The binder covered a mixed surface on its target, the protein Membrane-associated initiation of head vertex: a largely nonpolar helix face, the strands beside it, and surrounding loops rich in charged side chains.

Target sequence: MKLKHTSKTSDYTLKILYKSDDITDAVRQLHELGHGISRGLAPEQHYWRVLGSILGKQYILGVYDSQGDLVGAVSYYPEAVEDCHYVEPVLYTDFFVLKPDNGAAVSVIMQGLHAIAKCMRAGRIAISRSTSSNTYKTTYHLVRSE

The starting design, a helical minibinder of 87 residues: MSRLERILRRLIRGPDEEEKALIKEVLEEVREPLKKGSEEALEELMKTNFFKDPESAYKSHLKRFIASNPDIEEALEAVERALKELE

All structures and effects on binding were computed, and none was measured. Each mutant was built from and compared with the reference, the best design up to that point.

With H61Q, predicted affinity rose. In binder helix 4, His61 had hydrogen-bonded to the backbone of target Pro78 and rested against Pro78, Ile116, Cys119 and Met120. Gln61 stayed against Ile116 and Cys119 but bonded to target Tyr76 instead. A slimmer polar side chain may suit this mostly nonpolar site better than a rigid ring. This mutant became the reference.

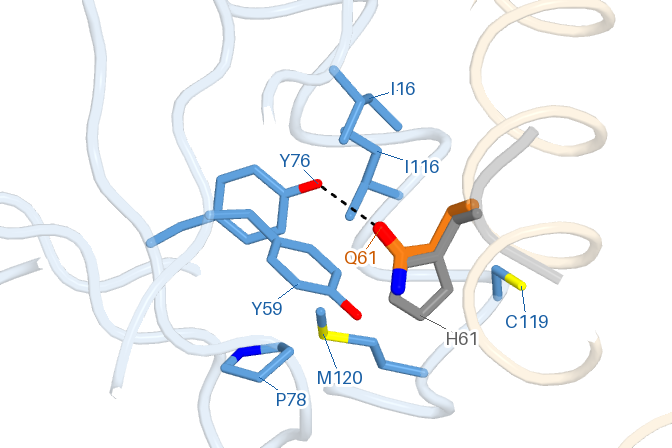
H61Q, with the old side chain gray, the new one orange, and target residues including Tyr76, Pro78, Ile116 and Cys119 blue. Dashes in these pictures mark polar contacts in a single prediction; the text counts only contacts that most of the models share.

D16R/R64E sent computed binding sharply down. The binder's new loop residue Arg16 reached the backbone of target Ser145. In helix 4, Glu64 lay against target Ile16, Tyr18 and Tyr59 but lacked the arginine's hydrogen bond to Tyr18. Burying a carboxylate there could be costly, although neither substitution was tested alone.

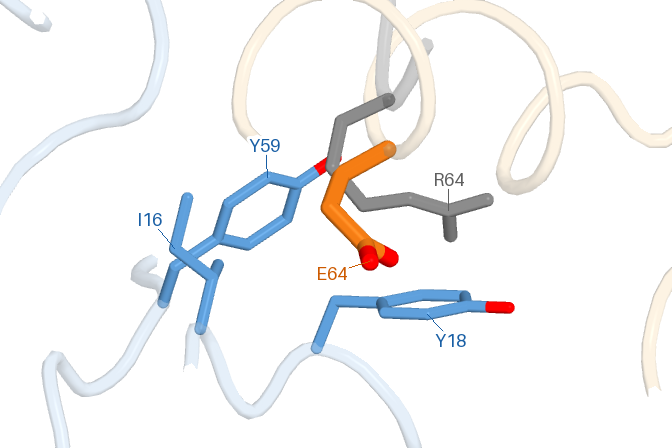
R64E beside target Ile16, Tyr18 and Tyr59.

R3N/K52Y was also expected to hurt badly. Arg3, in binder helix 1, had formed a salt bridge with target Glu79, which the shorter, neutral asparagine hardly reached. Loop position 52 touched target Thr13 with either side chain. The lost charge pair is a plausible cause, but the tyrosine may have contributed.

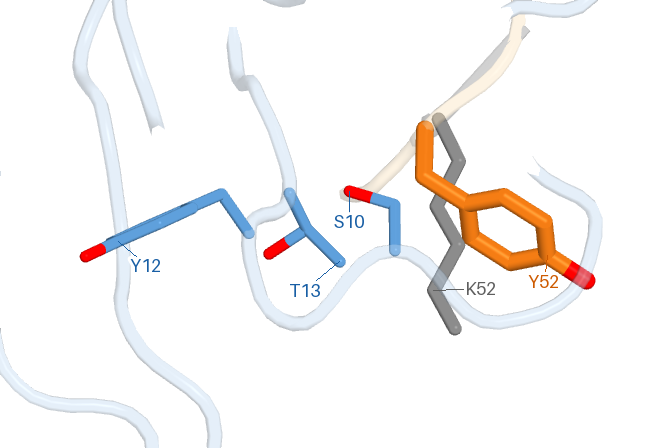
K52Y near target Ser10, Tyr12 and Thr13.

Predicted affinity fell with F50V. The binder's loop residue Phe50 had lain against target Lys15 and Tyr64, whereas valine reached only Lys15. Binder Phe51 also lost touch with Lys15, and binder Ala57 with target Gly112. This suggests a wider shift that new hydrogen bonds from binder Arg64 did not offset.

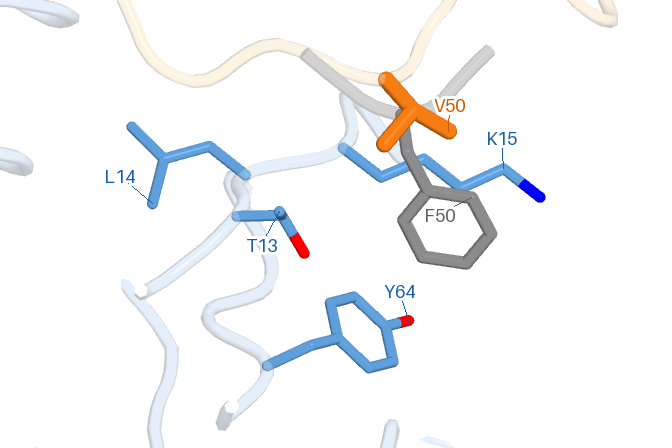
F50V with target Thr13, Leu14, Lys15 and Tyr64.

R64T raised computed binding. Threonine gave up the arginine's hydrogen bond to target Tyr18, kept contact with Tyr18 and Tyr59, and added Ile16. Elsewhere, binder Glu43 paired with target Lys19, and binder Tyr58 bonded to target Arg121. Glu64 had touched the same residues as Thr64, so being small and uncharged may be what counted. R64T joined H61Q in the reference.

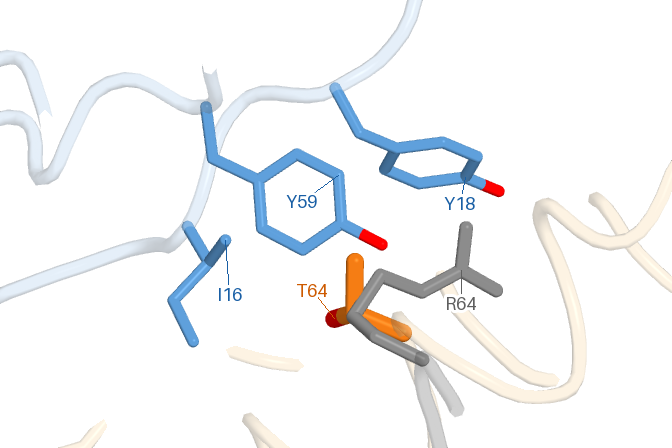
R64T beside target Ile16, Tyr18 and Tyr59.

E19D left predicted affinity about where it was. In binder helix 2, the shorter acid kept the salt bridge to target Arg121 but no longer leaned on Lys118. The reference retained glutamate.

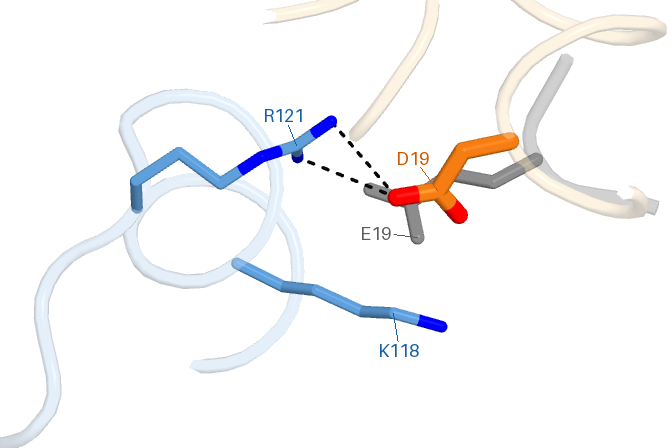
E19D with target Lys118 and Arg121.

L11I/P15A was expected to help. In binder helix 1, Ile11 stayed against target Arg121 and added Met120. Its backbone hydrogen bond to Arg121 disappeared, while binder Gly14 gained one. Ala15, in the following loop, only grazed Arg121. Binder Ile7 also met target Glu79, and binder Glu55 formed a backbone hydrogen bond with target Leu3. The binder may have settled more snugly, though neither substitution could be credited alone. Both were carried forward.

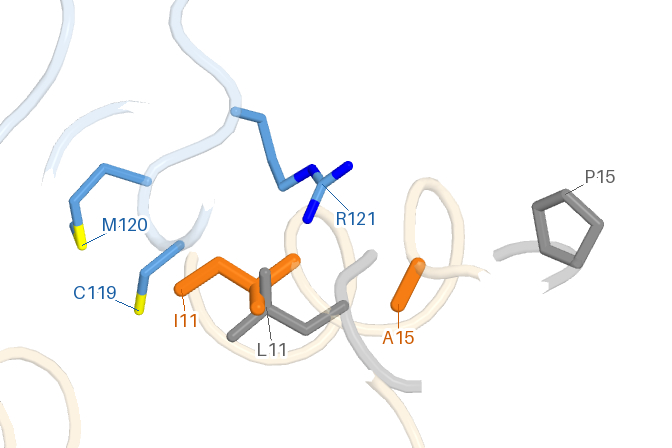
L11I/P15A near target Cys119, Met120 and Arg121.

Computed binding held steady with Y58F/F65Q, which was not kept. In binder helix 4, Phe58 still covered target Lys118 and Cys119 but lost Leu3. Gln65 remained against target Met120 and traded the ring's contacts with Pro78 and Glu79 for a hydrogen bond to the Pro78 backbone. Gains and losses may have cancelled.

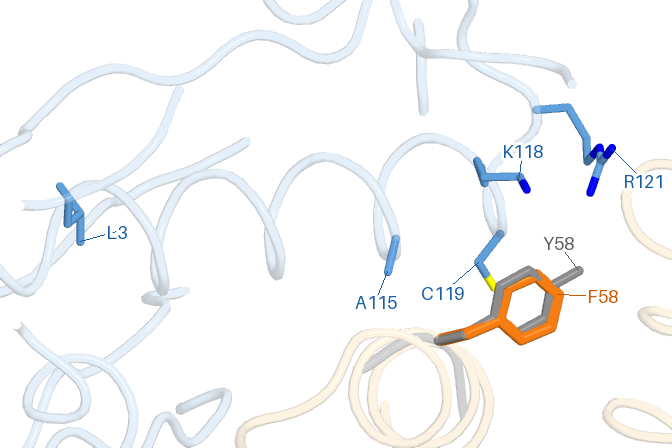
Y58F among target Leu3, Ala115, Lys118, Cys119 and Arg121.

F50K made little difference to predicted affinity, and Phe50 stayed. Like valine, lysine touched target Lys15 and lost Tyr64, so that loss alone seems not to explain the valine result. A flexible chain may fit this loop better than one branched near the backbone. New hydrogen bonds from binder Arg10 to the backbone of target Met120 and Arg121 may also have compensated.

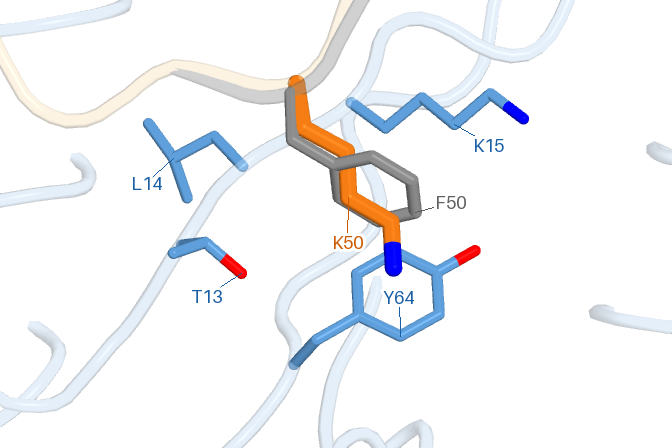
F50K with target Thr13, Leu14, Lys15 and Tyr64.

G14S was expected neither to help nor to hurt and was left out. At the end of binder helix 1, serine kept the backbone hydrogen bond to target Arg121 and added one through its side chain. Binder Ile11, however, slipped off target Met120, perhaps offsetting any benefit.

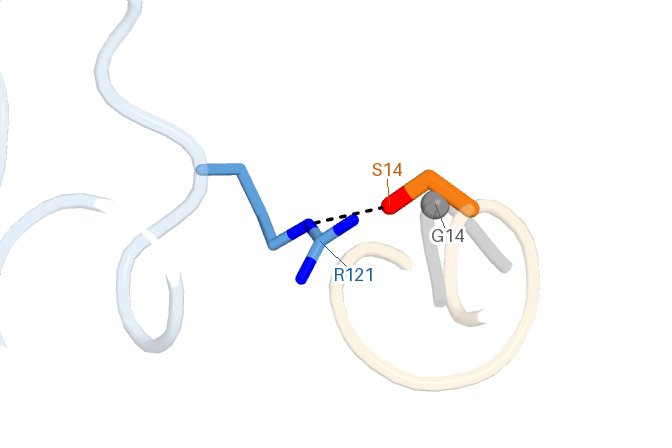
G14S beside target Arg121.

E19D, tried on the newer reference, again left computed binding level. This time aspartate formed its salt bridge with target Lys118 instead of Arg121, and binder Glu55 and Tyr58 lost contact with target Leu3. Either basic neighbor appeared to be an adequate partner for the acid.

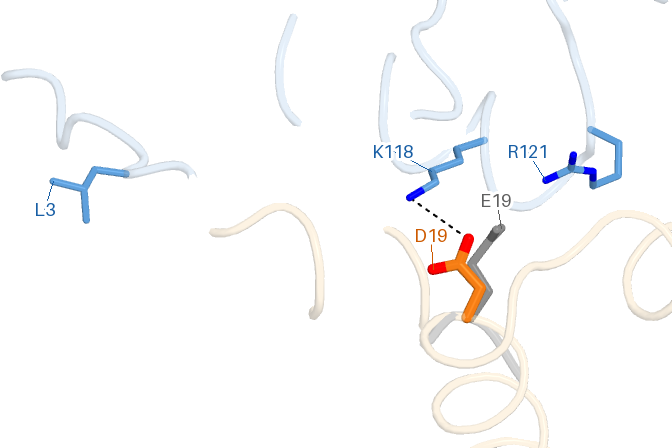
E19D with target Leu3, Lys118 and Arg121.

With Q61S/F65M, predicted affinity scarcely moved. Ser61 kept target Ile116 and Cys119 but lost Met120 and the hydrogen bond to Tyr76, while Met65 held target Pro78 and Met120 but not Glu79. Unless methionine compensated, the Tyr76 bond was dispensable, and the earlier gain may have owed more to removing histidine. The reference stood.

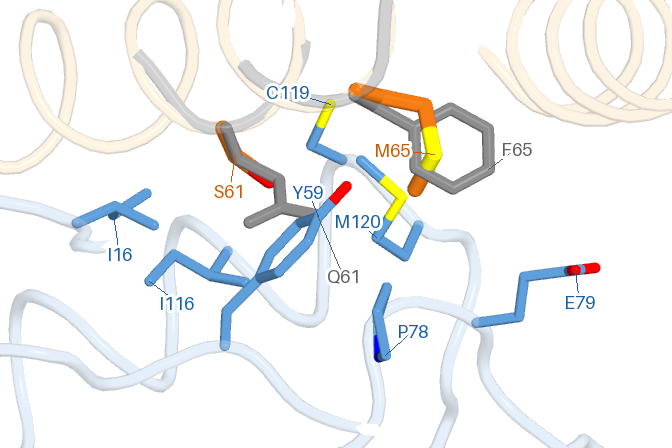
Q61S/F65M among target residues including Pro78, Ile116, Cys119 and Met120.

N49D/D53H had no clear effect on computed binding and was set aside. Both positions lay in a binder loop. Before and after, residue 49 only brushed target Leu14 and Lys15, and residue 53 had no lasting partner, which probably explains why changes of charge were tolerated.

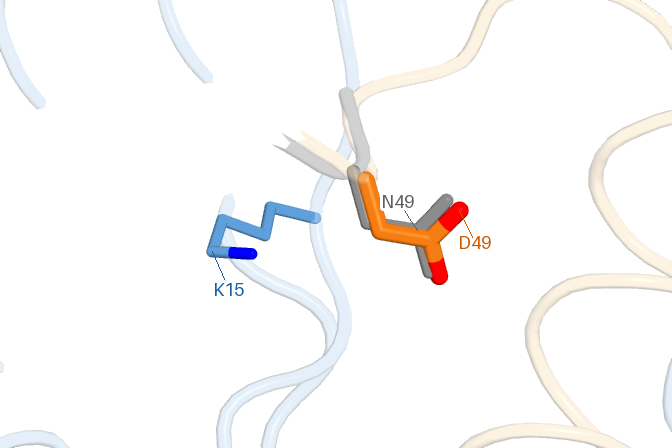
N49D near target Lys15.

E18Y was predicted to be neutral. In binder helix 2, Glu18 had only skimmed target Lys4, whereas tyrosine settled against Leu3. The added nonpolar contact brought no evident benefit, and the substitution was not adopted.

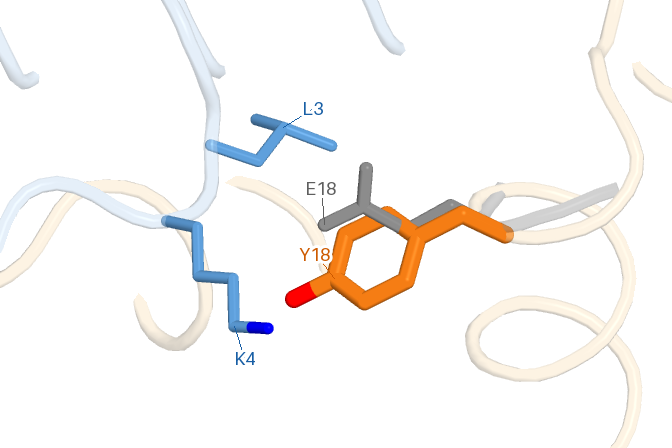
E18Y beside target Leu3 and Lys4.

Predicted affinity stayed much the same with F50E. Glutamate lay against target Thr13 and Lys15, without a salt bridge, and lost Tyr64. As with lysine, binder Arg10 gained hydrogen bonds to the target backbone. Since opposite charges fared alike, shape seemed to matter more than charge at position 50.

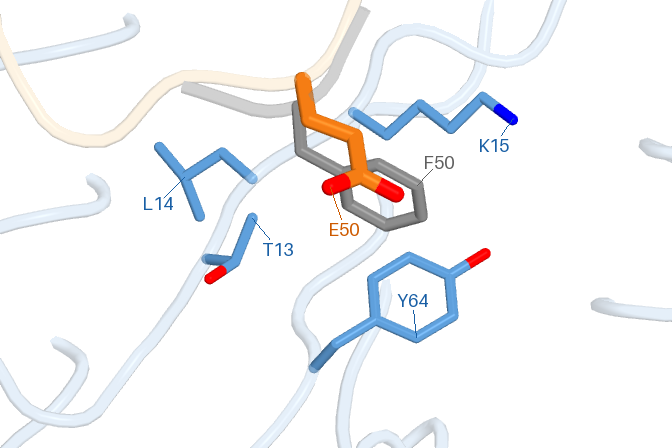
F50E with target Thr13, Leu14, Lys15 and Tyr64.

E18M left computed binding essentially unchanged. Methionine lost the glancing contact with target Lys4 and found no stable replacement. Together with the tyrosine result, this suggested that binder position 18 contributed little.

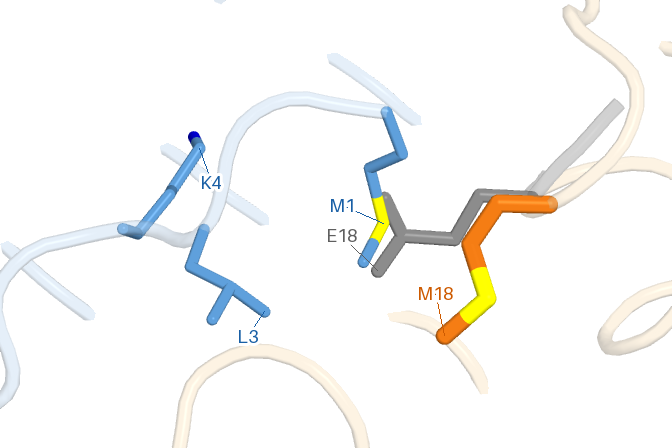
E18M near target Met1, Leu3 and Lys4.

The best design overall carried L11I/P15A/H61Q/R64T. Its predicted binding was far better than that of the starting design, and its interface was modelled with confidence.

Final sequence: MSRLERILRRIIRGADEEEKALIKEVLEEVREPLKKGSEEALEELMKTNFFKDPESAYKSQLKTFIASNPDIEEALEAVERALKELE

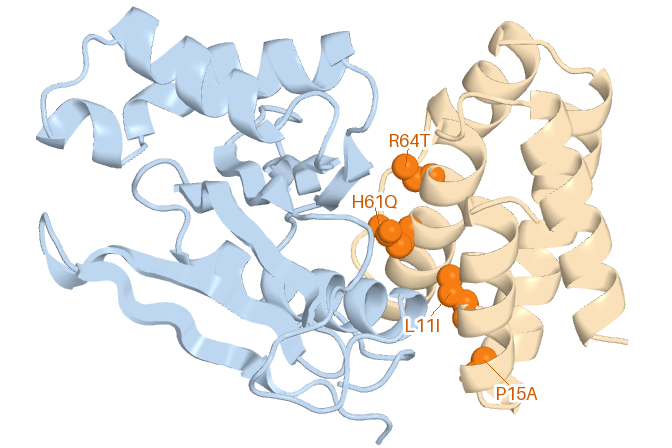
The whole final complex, with the target pale blue, the binder pale orange, and the side chains that differ from the start as orange spheres.

For this target, the predictions favor a binder whose helix 4 presents compact, uncharged side chains at positions 61 and 64: glutamine against target Ile116, Cys119 and Met120, and threonine against target Ile16, Tyr18 and Tyr59. Larger residues at binder positions 58 and 65 flank them, with some latitude in identity. Binder Phe51, never varied, lies along the target strand at Leu14 to Ile16, while Ile11, favored together with Ala15, covers target Met120 and Arg121.

Around this center, the predictions favor complementary charges: an acid of either length at binder position 19 for target Lys118 or Arg121, and probably arginine at position 3 for target Glu79. They argue against valine at position 50 and strongly against D16R/R64E and R3N/K52Y, where a buried acid and a broken salt bridge are the likely, though unproven, liabilities. The substitutions tried at binder positions 14, 18, 49 and 53 offered no predicted gain, even when they added a contact.